Engineer: What is the target?

Analyst: A DUF4269 domain-containing protein from Aeromonas, possibly just one domain of it.

Engineer: Here are the sequences.

Target: MPSDLCLLRDELTAAPAAVFPSAKAGLIDWRRLDYLAHGNPRQHSAHALLTAGVWDALAAQCSDLALVSTVAIGLDRPGSDLDIVCQHPEPAAFAAALANQGWQVAQKDADIWLAEQSVTGADGHPWPLELYLTPDPLERLNGWRHLSLMAALLEQFGAAF

Starting binder, three helices in 63 residues: MSDFKERLIRRARSLDPKQLPRVLAILRAFYEEFKRHPSRDPEETEEVLRFLEDLIREVEKRL

In silico complex, binder last:
Amino acid sequence: MPSDLCLLRDELTAAPAAVFPSAKAGLIDWRRLDYLAHGNPRQHSAHALLTAGVWDALAAQCSDLALVSTVAIGLDRPGSDLDIVCQHPEPAAFAAALANQGWQVAQKDADIWLAEQSVTGADGHPWPLELYLTPDPLERLNGWRHLSLMAALLEQFGAAF
Amino acid sequence: MSDFKERLIRRARSLDPKQLPRVLAILRAFYEEFKRHPSRDPEETEEVLRFLEDLIREVEKRL
Repeated sequence: MPSDLCLLRDELTAAPAAVFPSAKAGLIDWRRLDYLAHGNPRQHSAHALLTAGVWDALAAQCSDLALVSTVAIGLDRPGSDLDIVCQHPEPAAFAAALANQGWQVAQKDADIWLAEQSVTGADGHPWPLELYLTPDPLERLNGWRHLSLMAALLEQFGAAF
Repeated sequence: MSDFKERLIRRARSLDPKQLPRVLAILRAFYEEFKRHPSRDPEETEEVLRFLEDLIREVEKRL
């Protein structure tokens, strides 16, 4: 559609590029958050929120965790969740502990629980957090694999510009 | 997800032809990985596979 091309170009040129972890030997480590501090403004906001205490508090209660959100690759929309995957050998027990901490929890499958909470950062931006509680290794989750696929495609599509 | 899918399909139509074999190889590798290791959520797995099939088809059209 010729009428929309100029507007689309302006949006792409005006927006700061998202930054995400470089693939190392074909692997992207979504456990690290440092890249968010160097990306677009929504990534900066997410970084500030997660590093103010919630990330460390979750890490102390589970075996592993990672950010598996479109914010990580700059494809988020207003109102997008911060999706965090958490490995725990007993997700039901972890969900119960999170419920006692004020999270809204729901069982998704026999071994899978979800926990939700909205947290407002120091910048005033409300972030809906969604935790996916699983006994499975995080690299095997569709969220992790889907995000990794999107990052790989973005590197290739960005090279086409 | 439908907006993201449409953006990627549009980009696939404009990729440099020299990149098409590399992009196709990446898409096929992810497709086989998802197919071999489906998730606990079969609707999500099916959605991802269908998405990959559409992208692969768009890239194949240009080869």

Where is the site?

Analyst: Mainly along the target's helical stretch from Asn142 to Phe157, which mixes polar and hydrophobic side chains, plus nearby loops. Every structure and binding effect here is a computer prediction, not a measurement.

Engineer: Is predicted binding gained or reduced with Leu15→Met + Arg22→Glu in the binder?

Analyst: Gained, so this mutant becomes the current lead. Loop residue 15 still rests on target Phe157. In helix 2, Glu22 gives up arginine's hydrogen bond to target Gln156, while binder Phe4 and Phe51 pick up target Leu153. That extra hydrophobic packing may explain the gain.

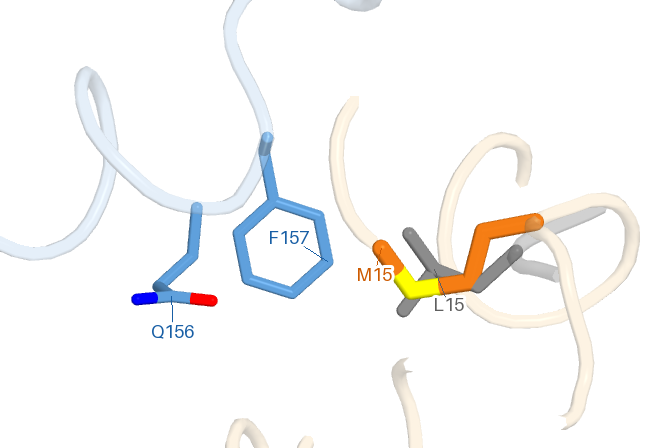
Leu15→Met near target Gln156 and Phe157, with old side chains gray, new ones orange and target residues blue. Throughout, dashed lines are the polar contacts of just the one model drawn; the text counts only contacts that most of the models share.

Engineer: Met1→Gln + Glu44→Trp: keep or toss, binding-wise?

Analyst: Toss; predicted binding worsens. Gln1, at the chain's tip, only grazes target Arg77. In helix 3, Glu44 hydrogen-bonds to target Asn142, whereas tryptophan finds no steady partner. The binder shifts, and its Phe4 loses target Met150 and Leu153.

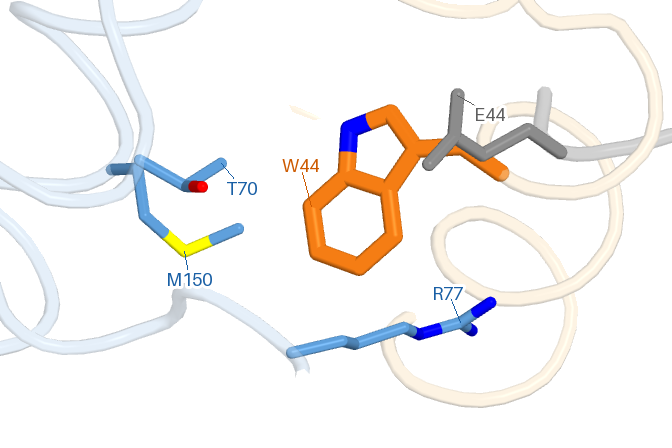
Glu44→Trp with target Thr70, Arg77 and Met150.

Engineer: Is Met15→Tyr + Glu33→His + His37→Trp predicted to bind more strongly?

Analyst: No, it appears far weaker. Tyr15 retains target Phe157, and loop residue Trp37 adds packing around target Trp144. But position 33, in helix 2, loses its salt bridge and backbone hydrogen bond to target Arg145, which the added bulk seemingly doesn't repay.

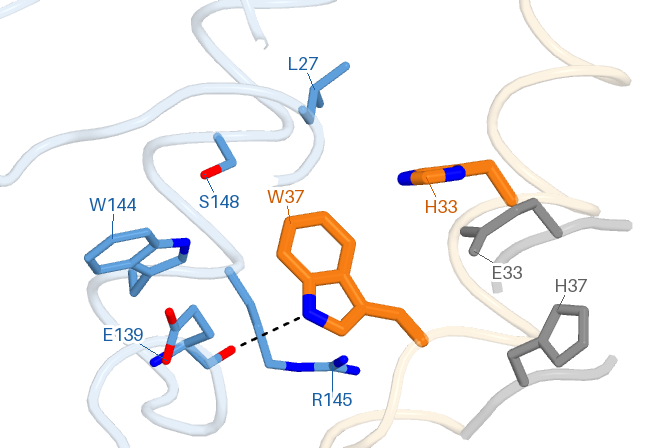
His37→Trp and Glu33→His near target Trp144, Arg145 and Ser148.

Engineer: Does Val23→Ala + Glu33→Phe hold onto the target as well as the current lead?

Analyst: No, far less well in the prediction, with no reliable bound structure. Alanine trims a helix 2 side chain lying against target Gln156 and Phe157, and phenylalanine cannot form the salt bridge to target Arg145. Either could matter.

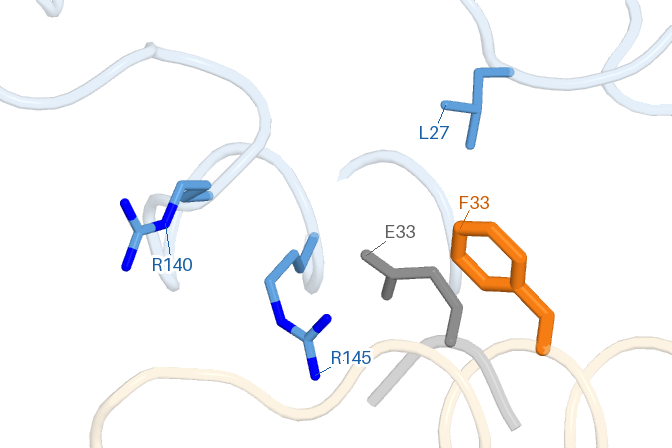
Glu33→Phe with target Leu27, Arg140 and Arg145.

Engineer: Is binding gained or reduced with Arg11→Tyr + Glu33→Ala + Leu52→Ile?

Analyst: Sharply reduced, as modelled, and the placement is uncertain. All three helices are touched: Arg11 normally lies on target Phe157 and Ala160, Glu33 pairs with target Arg145, and Leu52 meets target Leu149. No single cause stands out.

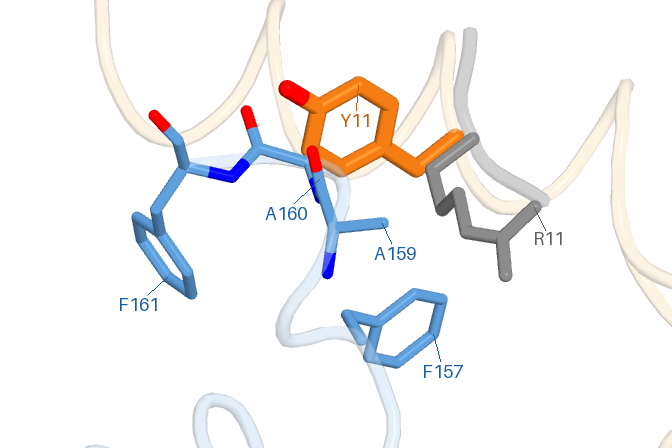
Arg11→Tyr near target Phe157, Ala160 and Phe161.

Engineer: Keep or toss Arg11→Tyr + Arg40→Asn + Glu44→Ile?

Analyst: Toss; computed binding is much worse, without a convincing pose. Besides repeating Tyr11, this removes loop residue Arg40's charge, which pairs with target Asp111 and Asp136. Isoleucine also cannot make Glu44's hydrogen bond to target Asn142.

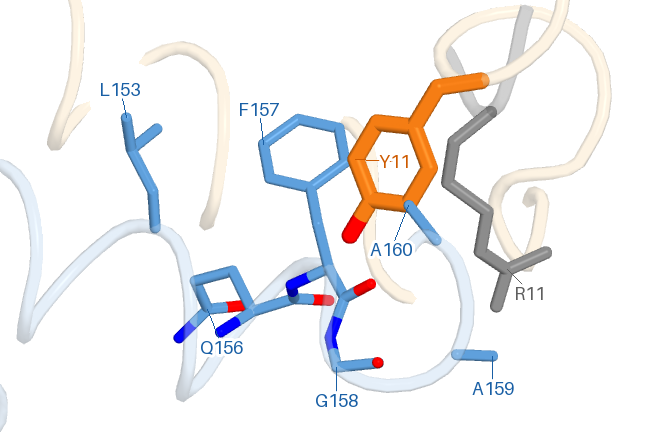
Arg11→Tyr beside target Gln156, Phe157 and Ala160.

Engineer: Should Phe30→Trp + Leu52→Phe bind more strongly?

Analyst: No, it's expected to be far weaker, with no settled position. Phe30, in helix 2, fits against target Ser148, Leu149 and Ala152, and Leu52 shares that leucine. Enlarging both may overcrowd the patch.

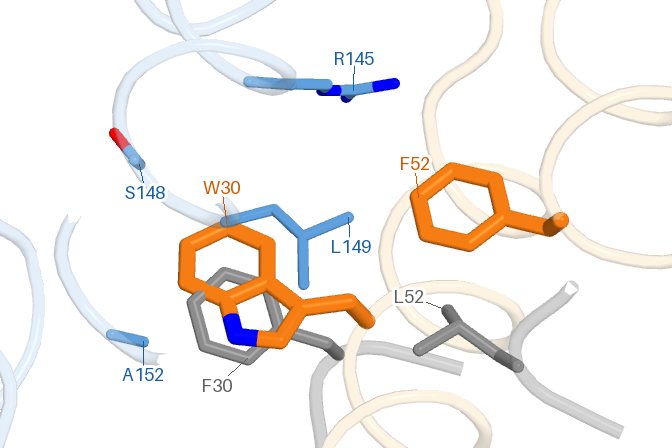
Phe30→Trp and Leu52→Phe around target Ser148, Leu149 and Ala152.

Engineer: Does Arg11→Lys + Phe34→Gly hold on as well?

Analyst: No, the predicted hold is weaker. Lys11 still lies on target Phe157 and trades Ala160 for Phe161. Glycine removes the ring resting on target Arg145 and may loosen helix 2; binder Glu33 also loses its backbone hydrogen bond to that arginine.

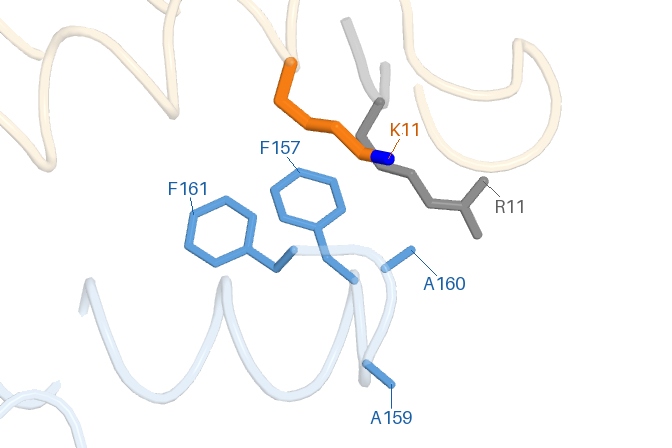
Arg11→Lys near target Phe157, Ala160 and Phe161.

Engineer: Gained or reduced with Ala12→Thr + Phe34→Glu + Arg40→Met?

Analyst: Greatly reduced in the prediction, with no dependable complex. Ala12, in helix 1, hardly reaches the target. Likelier costs are losing Phe34's ring against target Arg145 and Arg40's charge beside the target aspartates.

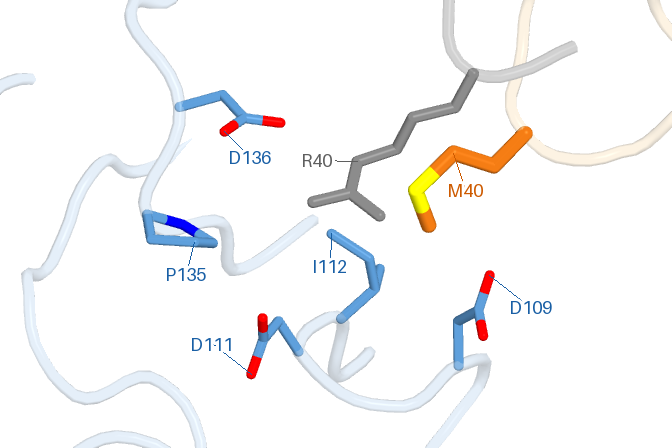
Arg40→Met near target Asp111, Ile112 and Asp136.

Engineer: Glu22→Asp + Phe30→Val: keep or toss?

Analyst: Toss; modelled binding falls steeply and the pose is unresolved. Glu22 only brushes the target, so suspicion falls on valine, probably too short to cover target Leu149 and Ala152. Both replacements also suit a helix less well.

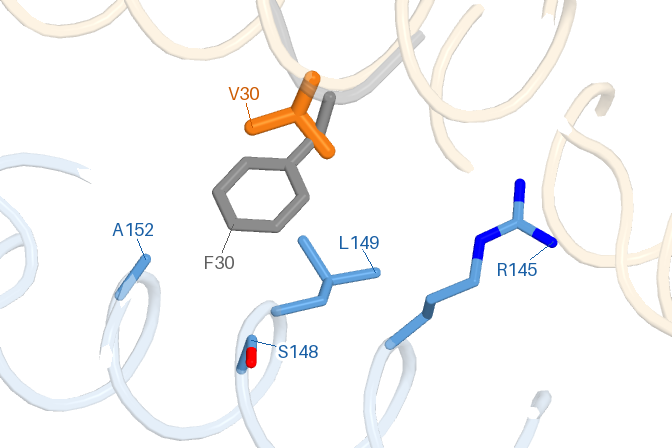
Phe30→Val facing target Ser148, Leu149 and Ala152.

Engineer: Is Phe30→Asn + Phe34→Thr + Arg40→Gln predicted to bind more strongly?

Analyst: No, it appears much weaker, with no trustworthy placement. Small polar groups replace the rings over target Leu149 and Arg145, and neutral glutamine cannot form salt bridges with target Asp111 and Asp136.

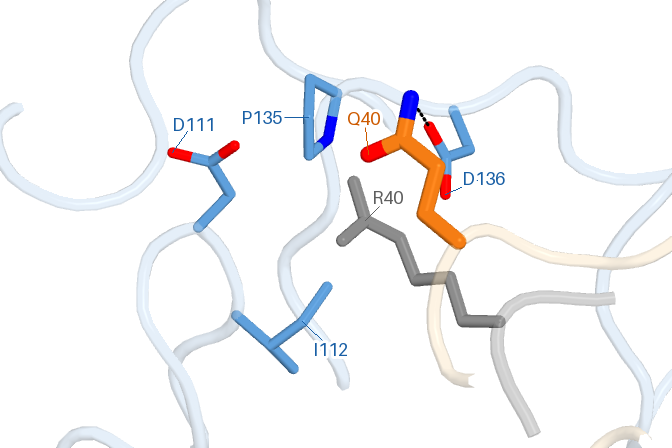
Arg40→Gln near target Asp111, Ile112 and Asp136.

Engineer: Does Ile26→His + Glu33→Trp + Phe34→Ile still hold on as well?

Analyst: No, the computed hold is far poorer, and no clear pose emerges. Helix 2 changes both where Ile26 meets target Gln156 and where Glu33 and Phe34 meet target Arg145, so the blame can't be divided.

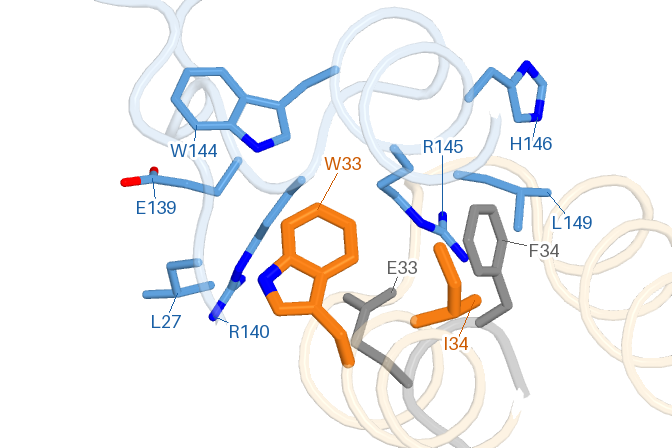
Glu33→Trp and Phe34→Ile around target Arg145, His146 and Leu149.

Engineer: Is binding gained or reduced with Pro17→Glu + Gln19→Glu?

Analyst: Gained, by prediction, making this the current lead. Both sit at the start of helix 2; before and after, 17 has no steady contact and 19 skims target Gln156. Binder Phe4 and Arg7 newly reach target Leu12. The edited residues' contacts don't explain the gain, though negative charge often stabilizes a helix's first turn.

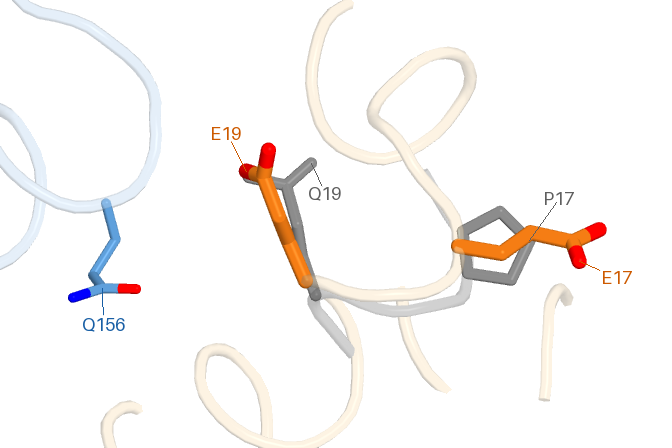
Gln19→Glu and Pro17→Glu with target Gln156.

Engineer: Keep or toss Glu33→Phe + His37→Asn + Thr45→Asp?

Analyst: Keep; predicted binding improves, and this is now the current lead. The binder shifts, leaving target Leu12. Phe33 gives up target Arg145 for the hydrophobic target loop from Ala18 to Pro21. Asp45, in helix 3, takes over the salt bridge to that arginine, which threonine couldn't make, and Asn37 preserves the backbone hydrogen bond to it. That handover may be why Phe33 fares better here than alongside Ala23, though no edit is isolated.

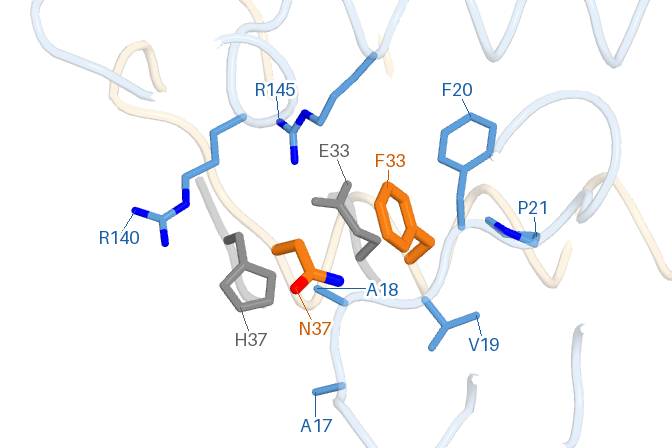
Glu33→Phe and His37→Asn near target Val19, Phe20, Pro21 and Arg145.

Engineer: Is Phe4→Tyr + Leu8→Ala + Asp41→Trp expected to bind more strongly?

Analyst: No, it appears far weaker, and the pose moves. In helix 1, Tyr4 loses target Leu75, Leu154 and Phe161, while Ala8 loses target Leu153. A hydroxyl and a shortened side chain probably suit this greasy surface poorly. Loop position 41 stays peripheral.

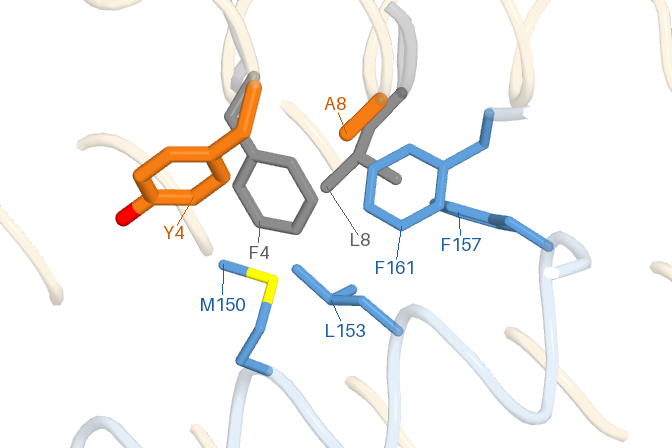
Phe4→Tyr and Leu8→Ala against target Met150, Leu153, Phe157 and Phe161.

Engineer: Does Glu22→Asn + Arg40→Glu hold on as well as the current lead?

Analyst: No, its modelled hold is much weaker. Position 22 remains marginal. Arg40's salt bridge to target Asp136 gives way to two neighboring negative charges, which likely repel, and binder Asp45 loses its bridge to target Arg145.

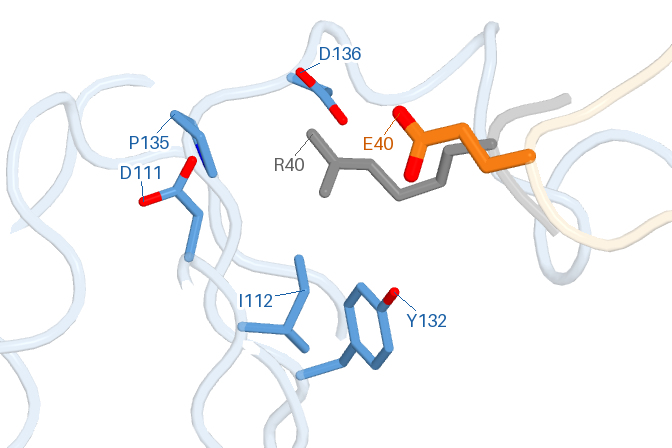
Arg40→Glu near target Asp111, Ile112 and Asp136.

Engineer: Gained or reduced with Phe33→Leu + Asn37→Met + Asp45→His?

Analyst: Heavily reduced in the prediction, and the binder sits differently. Leu33 and Met37 land on target Leu75 and Leu154, and His45 has no steady partner. The hydrophobic loop packing at 33 and the bonds from 37 and 45 to target Arg145 all go.

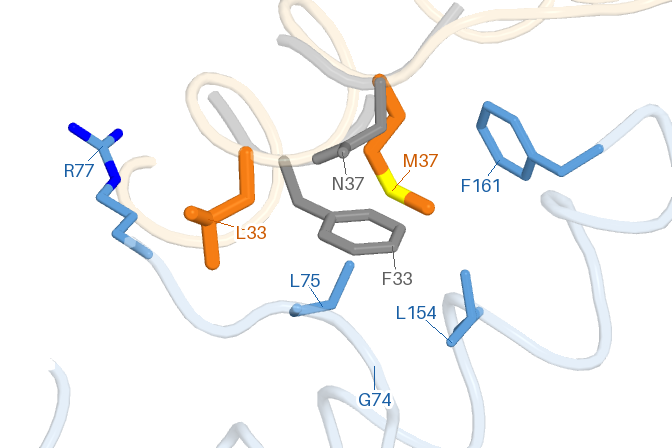
Phe33→Leu and Asn37→Met near target Leu75 and Leu154.

Engineer: Which design is best overall?

Analyst: The one carrying Leu15→Met + Pro17→Glu + Gln19→Glu + Arg22→Glu + Glu33→Phe + His37→Asn + Thr45→Asp. It is predicted to bind far better than the start, with a confidently modelled interface.

Its sequence: MSDFKERLIRRARSMDEKELPEVLAILRAFYEFFKRNPSRDPEEDEEVLRFLEDLIREVEKRL

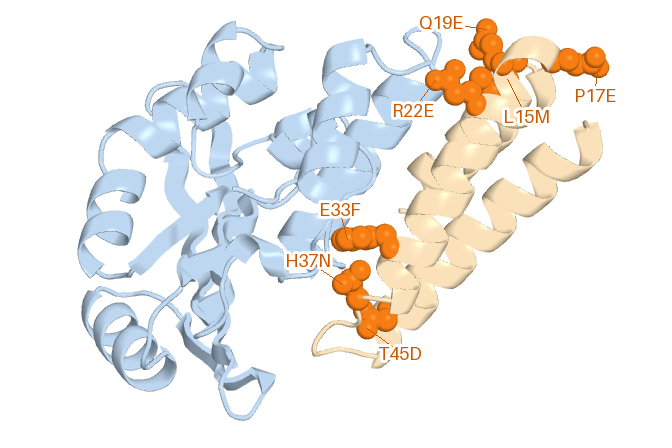
The whole final complex, with the target pale blue, the binder pale orange and side chains differing from the start as orange spheres.

Engineer: What does this target want from a binder?

Analyst: The predictions favor well-fitted hydrophobic side chains: binder Phe4, Leu8 and Val23 over the surface around target Leu153 and Phe157, Phe30 and Phe34 around target Leu149, and Phe33 on the target loop containing Phe20. They also favor polar anchors: positive Arg40 by target Asp136, negative Asp45 by target Arg145, and a hydrogen-bonding group like Glu44 by target Asn142.

Most edits come in groups, so individual roles are inferred. Still, the predictions argue against resizing Phe30, replacing Phe34's ring, shrinking the hydrophobic contacts, neutralizing or reversing Arg40, and leaving target Arg145 without an acidic partner.